Client: The target is a cyclophilin TM1367-like domain-containing protein from a Candidatus Helarchaeota archaeon.

Target sequence: MVRTKAPRTVERILAKLPVTGRVSKQQHQLNLTIGIKMGKEKATAQAKAGDIAYWPMGDAISIFLDDMEPYGGINVIGNITSNLDRLMNLRLGTSLKINKK

Starting nanobody: EVQLVESGGGLVQPGGSLRLSCAASGRTFLVFAMGWYRQAPGKGRELVAGIIVIGGLTGYADSVKGRFTISRDNAKNTLYLQMNSLRPEDTAVYYCAFLALVGRGGEAGLREYWGQGTLVTVSS

Backbone model:
């Protein structure tokens, strides 16, 4: 288990489920809008490949496919590379519905 | 806690097909990535196929491209692996894994969940 630096962000995200948001891609940043309107929580200007974060400027959960500087900073909540193998052959696909179980 | 249960393994002849399922149960969680791994006798565990949930992006090991298809049921948090044109070298224990966000007080964060595995044997 990898603890998050942004526990308040995580709590707000989980409280908002289910989320049906719009998927978008900006260079190496995949976004799913979620509508929690939260500010910064131990934010960083530097995203690393595999990072999962809340992006306040887009009010979205973002996954970063490469190192980059996302506009306005991000609340990193974890990293795919630290927990699972990276998936490098990706095609941007379909809209997502994330269900609360 | 989140629990993952694989099913669908078995004995099949070369050229045959199997469909593996992985069902998730438990408390509220948000899945970011899902994958199938396999471990053959005397070998390390390797990623076979994966999905990044945001965007629906999929990836495959070169050894299974064109033969295996990973998919999910968005409504039920169920992961599938359709395995066609099976070969003896596909014999392994197959594991599903989810990377999920959980929010338990001071233990909030991303957590890996693994199933116990399902055996696939491809033999004449």
């Amino acid at each position: 288990m990898v603890r998050t630096k942004a526990p308040r962000t995580v709590e707000r995200i989980l409280a908002k489920l289910p989320v049906t948001g719009r998927v978008s891609k900006q260079q190496h940043q995949l976004n799913l809008t979620i509508g929690i309107k939260m500010g910064k929580e131990k934010a960083t200007a530097q995203a690393k490949a595999g990072d999962i974060a809340y992006w306040p400027m887009g009010d979205a959960i973002s996954i970063f496919l490469d190192d980059m500087e996302p506009y306005g900073g991000i609340n990193v909540i974890g990293n795919i590379t630290s927990n699972l193998d990276r998936l490098m052959n990706l095609r941007l696909g379909t809209s997502l519905k994330i269900n609360k179980k | 806690e989140v629990q993952l249960v694989e099913s669908g393994g078995g004995l099949v002849q070369p050229g045959g097909s199997l469909r593996l399922s992985c069902a998730a149960s438990g408390r509220t969680f948000l899945v970011f990535a899902m994958g199938w791994y396999r471990q053959a006798p005397g070998k390390g565990r390797e990623l076979v196929a994966g999905i990044i949930v945001i965007g629906g992006l999929t990836g495959y090991a070169d050894s299974v491209k064109g033969r295996f298809t990973i998919s999910r049921d968005n409504a039920k948090n169920t992961l599938y692996l359709q395995m066609n044109s099976l070969r003896p070298e596909d014999t392994a224990v197959y594991y599903c894994a989810f990377l999920a966000l959980v929010g338990r007080g001071g233990e909030a964060g991303l957590r890996e969940y693994w199933g116990q595995g399902t055996l696939v044997t491809v033999s004449s």

Consultant: All structures and binding outcomes here are computed predictions, with no experimental backing.

Client: The first variant changes binder Gly103 to Glu and Gly106 to Ile, in CDR3. Gly103 grazes target Val10 and Leu14, and Gly106 grazes target Arg3. Is predicted binding tighter or looser?

Consultant: Much looser, with no reliable binding arrangement. The loop may need a glycine's flexibility or small size. The starting design remains the baseline.

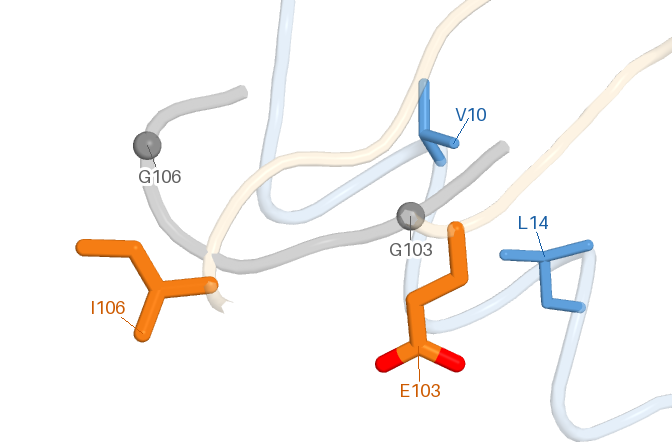
Gly103 to Glu and Gly106 to Ile near target Val10 and Leu14, with old side chains gray, new ones orange and target residues blue. Dashes in these pictures mark polar contacts in a single prediction; only those that persist from model to model count as bonds in the text.

Client: Next are Arg27 to Asn in CDR1 and Leu110 to Lys in CDR3. Arg27 has no steady contact; Leu110 rests against target Ile52, Gly78 and Asn79 and shares a backbone hydrogen bond with target Val2. Is binding gained or reduced?

Consultant: Greatly reduced in the prediction, which finds no convincing placement. Putting a charge in leucine's partly nonpolar site is the likelier problem.

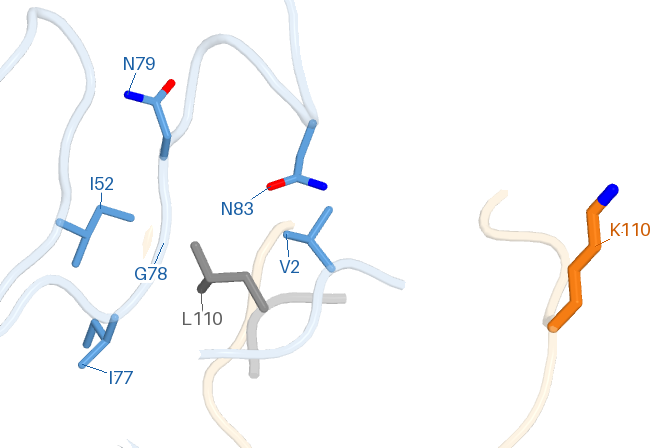
Leu110 to Lys, overlaid on the baseline pose near target Ile52, Gly78 and Asn79.

Client: In CDR2, Gly50 brushes target Leu87, and Leu57 lies against target Leu30. With Gly50 to Asp and Leu57 to Phe, is the binder less sticky?

Consultant: Yes, it is predicted to be. Asp50 forms a salt bridge with target Arg91, but the binder shifts, Phe57 only skims target Leu30, and contacts with target Ile61, Leu14 and Pro7 disappear. The lost packing probably outweighs the bridge.

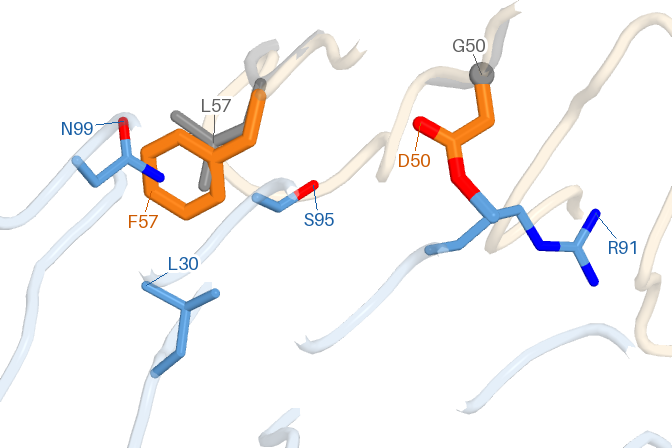
Gly50 to Asp and Leu57 to Phe near target Leu30 and Arg91, with the baseline overlaid on the new pose.

Client: Ala33 in CDR1 hardly reaches target Leu84, while Leu57 meets target Leu30. How does Ala33 to Leu with Leu57 to Ala rank against the baseline?

Consultant: The variant is predicted to bind more strongly and becomes the baseline. Leu33 nestles among target Ile80, Leu84, Leu87 and Met88, and Ala57 meets target Arg91. Binder Tyr37 and Glu112 gain hydrogen bonds, though some packing elsewhere goes. Filling that hydrophobic patch plausibly helps, but neither change is isolated.

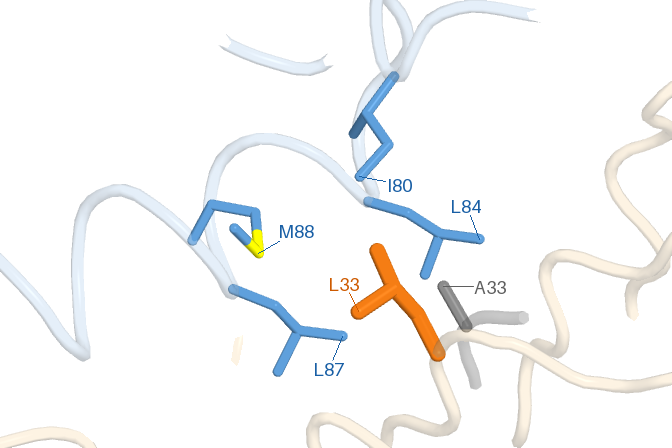
Ala33 to Leu with target Ile80, Leu84, Leu87 and Met88.

Client: In CDR3, Leu101 sits against target Val10, Ile13 and Ile77, and Gly109 skims target Val2, Thr4, Val10 and Ile77. Do Leu101 to Gln and Gly109 to Asp tighten or loosen binding?

Consultant: They loosen predicted binding sharply, leaving no dependable pose. Both bring polar groups to a largely oily surface, which probably cannot replace the water they give up.

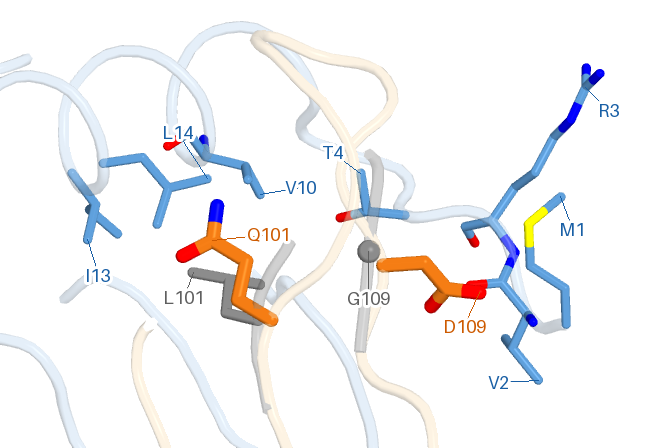
Leu101 to Gln and Gly109 to Asp, overlaid on the baseline pose near target Val2, Thr4, Val10 and Ile13.

Client: In CDR1, Phe29 grazes target Leu14 and Leu17, and Leu33 occupies the patch around target Leu84. Is binding gained or reduced with Phe29 to Val and Leu33 to Tyr?

Consultant: Reduced, as modelled. Val29 brushes target Leu17, and Tyr33 keeps only target Leu87 from that patch. Binder Tyr37 also loses target Asn83. The rigid tyrosine ring may fit less well than leucine.

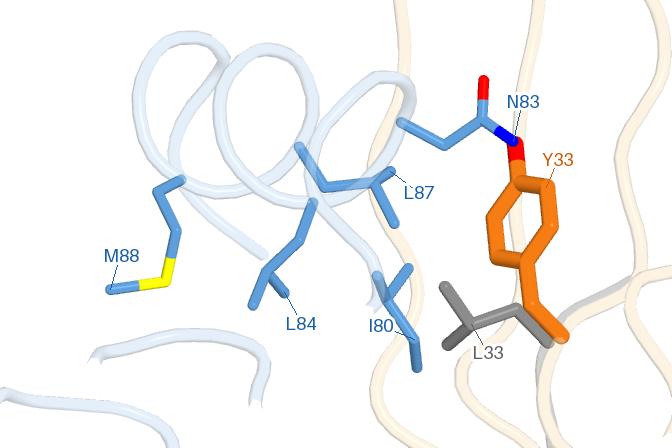
Leu33 to Tyr with target Ile80, Asn83, Leu84, Leu87 and Met88.

Client: Gly103 lies near target Val10 and Leu14, and Leu110 against target Ile52, Gly78 and Asn79. Do Gly103 to Glu and Leu110 to Met make the binder less sticky?

Consultant: Yes, in the prediction. It binds in a different orientation, with Glu103 salt-bridging to target Arg86 and Met110 against target Val23 and Leu32. These contacts apparently do not make up for the original fit.

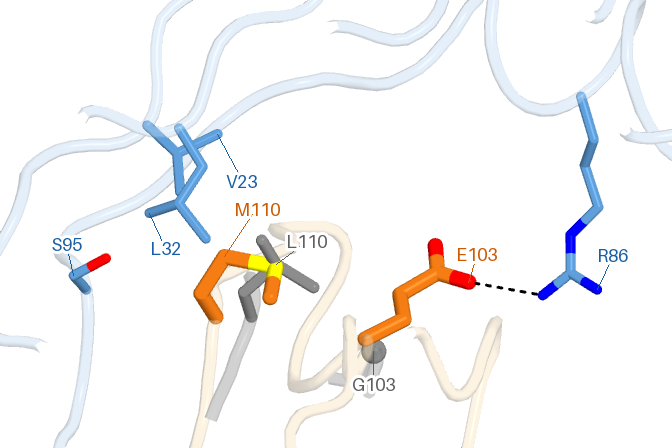
Gly103 to Glu and Leu110 to Met near target Val23, Leu32 and Arg86, with the baseline overlaid on the new pose.

Client: Phe32 in CDR1 presses on target Ile52 and Ile61, sharing the former with binder Leu110. Which is stronger, the baseline or Phe32 to Trp with Leu110 to Phe?

Consultant: The baseline, by a wide predicted margin; the variant cannot be placed reliably. Two larger rings may crowd this spot despite being hydrophobic.

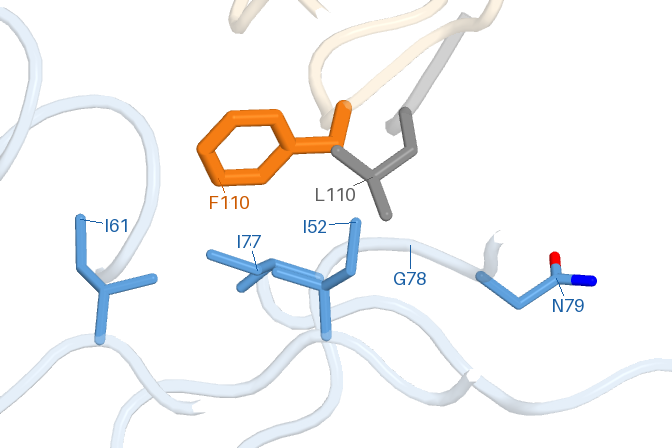
Leu110 to Phe with target Ile52, Ile61, Gly78 and Asn79.

Client: Now Phe32 to Val, at the same two target isoleucines, comes with Gly55 to Ser in CDR2, where glycine grazes target Val23. Tighter or looser?

Consultant: Far looser by prediction, with no well-defined complex. Valine may be too short to replace the ring, and serine could disturb the CDR2 turn.

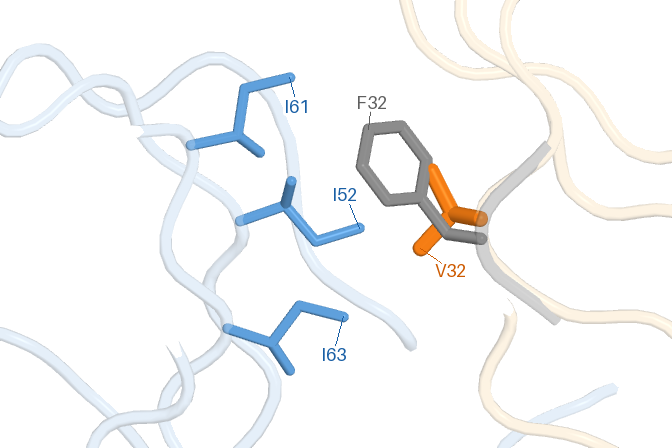
Phe32 to Val with target Ile52, Ile61 and Ile63.

Client: Gly50 brushes target Leu87. Ala108 in CDR3 contacts target Val10 and makes a backbone hydrogen bond with target Thr4. Is binding gained or reduced with Gly50 to Ala and Ala108 to Val?

Consultant: Predicted binding falls steeply, and the pose is uncertain. Even small additions may strain the fit, perhaps where the two backbones meet.

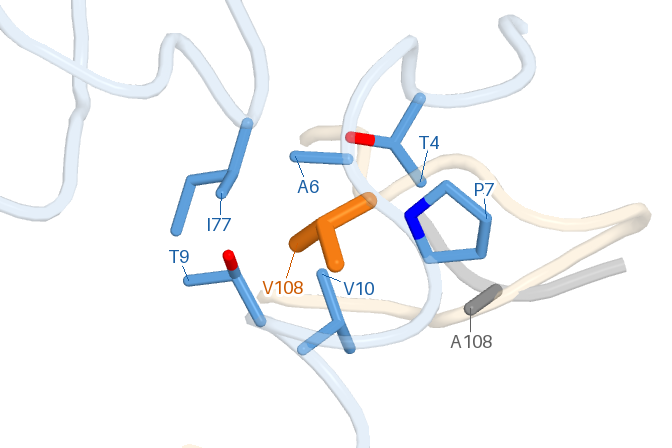
Ala108 to Val, overlaid on the baseline pose near target Thr4, Pro7 and Val10.

Client: Binder Leu30 in CDR1 rests on target Leu17, and Phe98 in CDR3 just reaches target Leu84. Is the binder less sticky with Leu30 to His and Phe98 to Ile?

Consultant: Yes, much less in the model, with no trustworthy placement. Histidine may weaken a nonpolar contact, or Phe98 may support the binder's own shape.

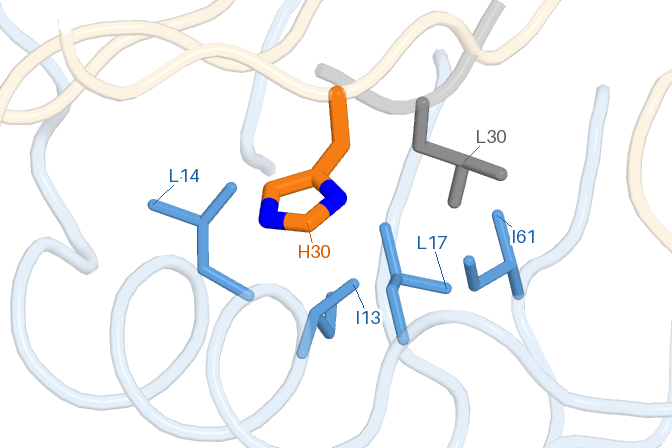
Binder Leu30 to His with target Ile13, Leu14, Leu17 and Ile61.

Client: Phe29 only skims target Leu14 and Leu17, as Gly109 does target Val2, Thr4, Val10 and Ile77. How does Phe29 to Val with Gly109 to Ser rank?

Consultant: The baseline is predicted to be far stronger, and the variant has no clear pose. Such light contacts do not explain this; position 109 may need glycine's backbone freedom.

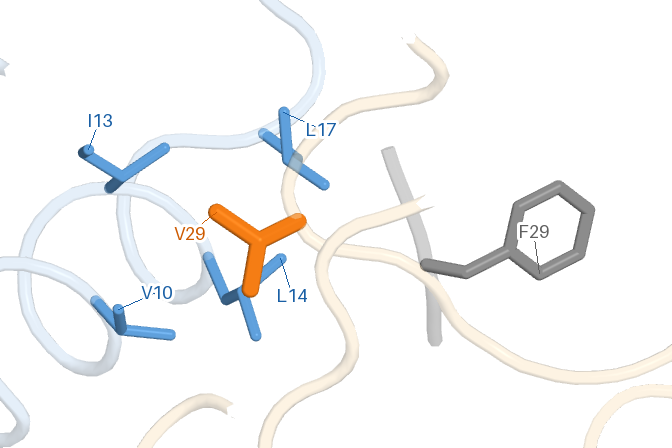
Phe29 to Val, overlaid on the baseline pose near target Leu14 and Leu17.

Client: With Phe29 near those target leucines and Phe32 against target Ile52 and Ile61, do Phe29 to Leu and Phe32 to Arg tighten or loosen binding?

Consultant: They are expected to loosen it greatly, and no credible arrangement emerges. Arginine's charge probably sits poorly against two isoleucines.

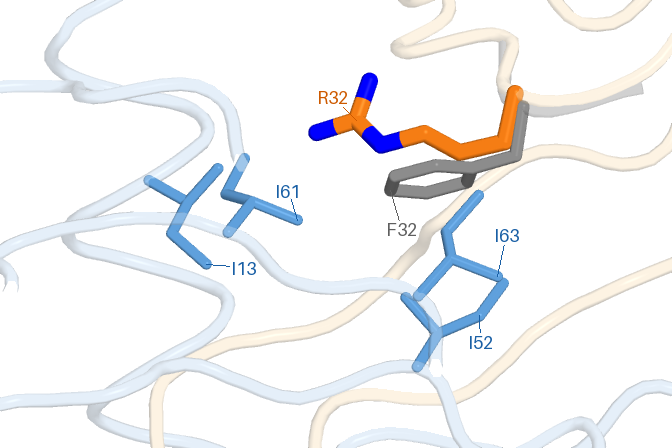
Phe32 to Arg, overlaid on the baseline pose near target Ile52, Ile61 and Ile63.

Client: In CDR3, Leu99 contacts target Ile80 and Leu84, and Gly103 grazes target Val10 and Leu14. Is binding gained or reduced with Leu99 to Asp and Gly103 to Arg?

Consultant: Gained, by prediction, and both changes enter the baseline. Asp99 stays against target Ile80 and hydrogen-bonds to target Asn83, while Arg103 forms a salt bridge with target Glu11. These polar pairings may outweigh the contacts binder Tyr37 loses. Target Glu11 could also have disfavored glutamate at 103 earlier, though no variant isolates that position.

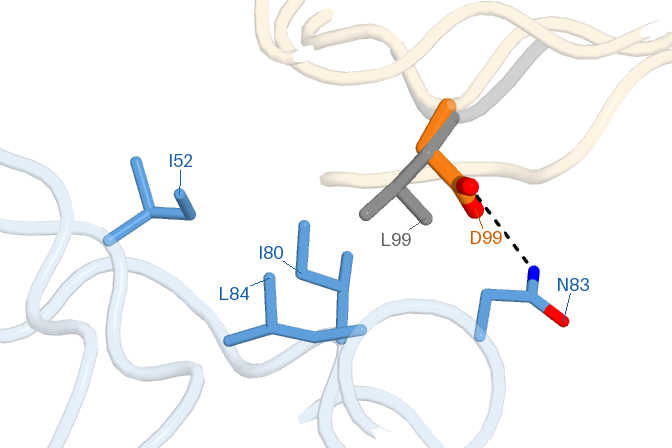
Leu99 to Asp with target Ile80, Asn83 and Leu84.

Client: Ala57 now has no steady contact, and Gly109 only brushes target Val10. Do Ala57 to Leu and Gly109 to Arg make the binder less sticky?

Consultant: Yes, far less, as computed. Leu57 reaches target Leu30, but Arg109 finds no lasting partner, and binder Leu33, Asp99 and Leu101 all lose packing. The bulky arginine may distort CDR3.

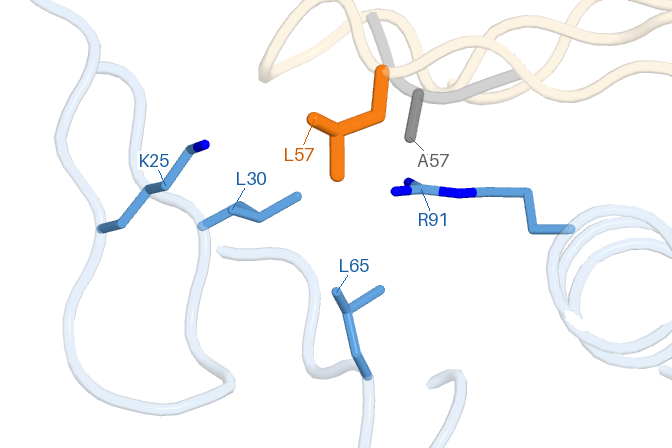
Ala57 to Leu with target Lys25, Leu30, Leu65 and Arg91.

Client: Binder Ile52 in CDR2 touches target Ile63 and Leu87, and Ala57 still lacks a partner. How does Ile52 to Leu with Ala57 to Leu rank?

Consultant: The variant is predicted to be stronger and becomes the baseline. Leu52 meets target Ile63 and Leu84, Leu57 lies against target Leu65 and Arg91, and the backbone of binder Thr58 hydrogen-bonds to that arginine. CDR2 seems to seat better, although binder Leu33 loses target Leu87. Since Leu57 is tolerated here, Arg109 looks the likelier cause of the previous loss.

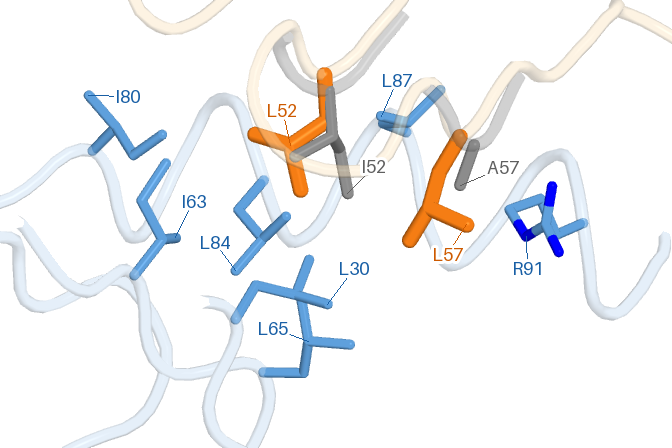
Binder Ile52 to Leu and Ala57 to Leu with target Ile63, Leu65, Leu84 and Arg91.

Client: Gly55 skims target Val23 and Leu30, and Gly109 skims target Met1 and Val10. Is binding tighter or looser with Gly55 to Met and Gly109 to Ala?

Consultant: Much looser in the prediction. Met55 spreads over target Val23, Leu30, Asn31, Leu32 and Ile63, while Ala109 grazes target Val2. The pose shifts, and binder Phe32 and Ile54 lose contacts. Methionine may compete for Ile54's site, and losing Gly109 may again be costly.

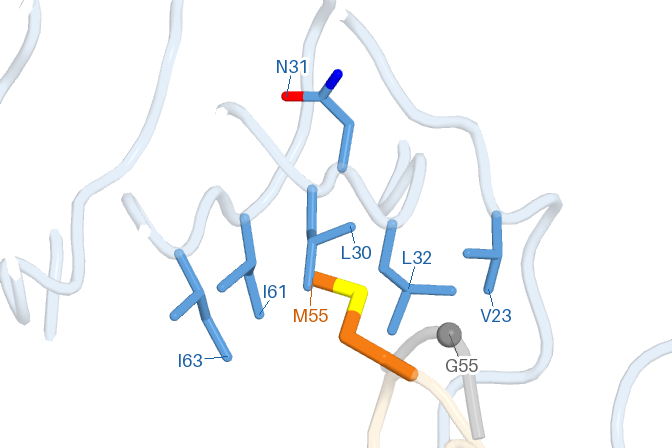
Gly55 to Met with target Val23, Leu30, Asn31, Leu32 and Ile63.

Client: Leu33 now rests on target Ile80 and Asn83, and Ile51 in CDR2 just reaches target Leu87. Is binding gained or reduced with Leu33 to Ser and Ile51 to Ser?

Consultant: Heavily reduced, as modelled. Ser33 only grazes target Ile80, and Ser51 stays in faint contact with target Leu87. Binder Leu52 loses target Ile63, and binder Thr58 and Glu112 lose hydrogen bonds. The serines probably remove both interface packing and support for CDR2.

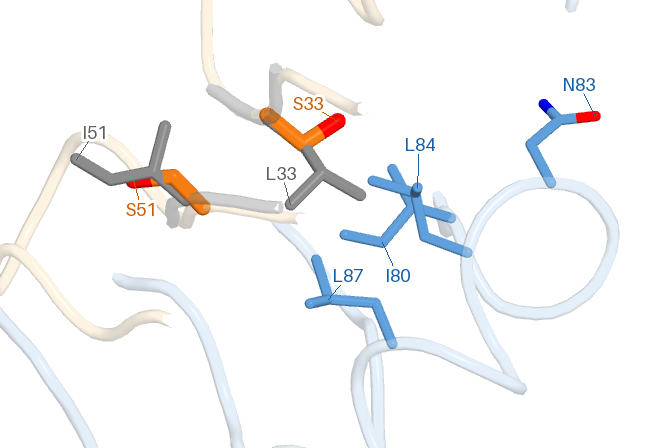
Leu33 to Ser and Ile51 to Ser with target Ile80, Asn83, Leu84 and Leu87.

Client: Leu33 has those same contacts, and Leu110 lies against target Ile52, Gly78, Asn79 and Ile80. Is the binder less sticky with Leu33 to Ile and Leu110 to Gly?

Consultant: Yes, predicted binding is far weaker, and the binder shifts. Ile33 contacts target Ile80 and Leu84, but Gly110 merely brushes target Val2. Emptying Leu110's site is the likelier cause.

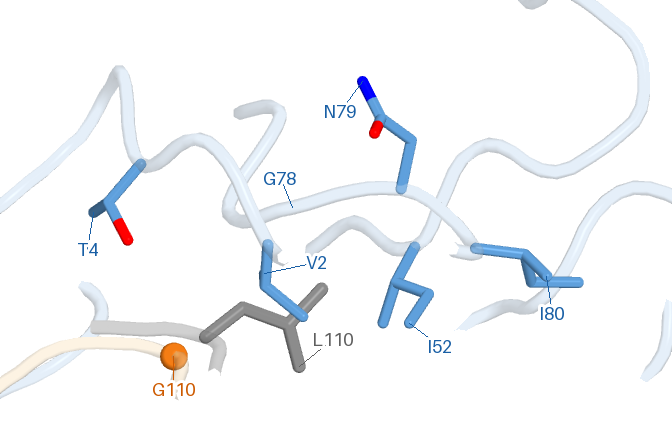
Leu110 to Gly with target Val2, Ile52, Gly78, Asn79 and Ile80.

Client: Which design comes out best overall?

Consultant: The one carrying Ala33 to Leu, Ile52 to Leu, Leu99 to Asp and Gly103 to Arg, with position 57 back at leucine. Its interface is confidently modelled, and its predicted binding is far better than the starting design's.

Final sequence: EVQLVESGGGLVQPGGSLRLSCAASGRTFLVFLMGWYRQAPGKGRELVAGILVIGGLTGYADSVKGRFTISRDNAKNTLYLQMNSLRPEDTAVYYCAFDALVRRGGEAGLREYWGQGTLVTVSS

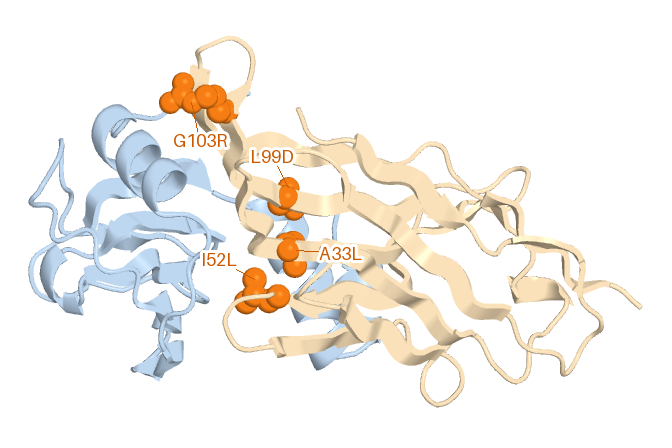
The final complex, with the target pale blue, the binder pale orange and side chains that differ from the start as orange spheres.

Client: What does this target want from a binder?

Consultant: The predictions favor a hydrophobic center with closely fitted side chains. Binder Phe32 and Leu110 share target Ile52, Leu33 covers target Ile80, and Leu101 lies along target Val10, Ile13 and Leu14, with binder Leu30 on target Leu17. In CDR2, Leu52 and Ile54 meet target Ile63, and Leu57 reaches target Leu65.

Around that center, they favor polar groups with partners in reach: binder Arg103 with target Glu11, binder Glu107 with target Arg3, and binder Tyr37, Asp99 and Glu112 with target Asn83.

They disfavor positive charge or a marked size change at binder positions 32 and 110, polar replacements at 30, 33 and 101, and new contacts that displace existing packing. They also favor keeping glycine at 109, and probably at 50 and 55. Because every variant pairs two changes, these preferences for single positions remain inferences.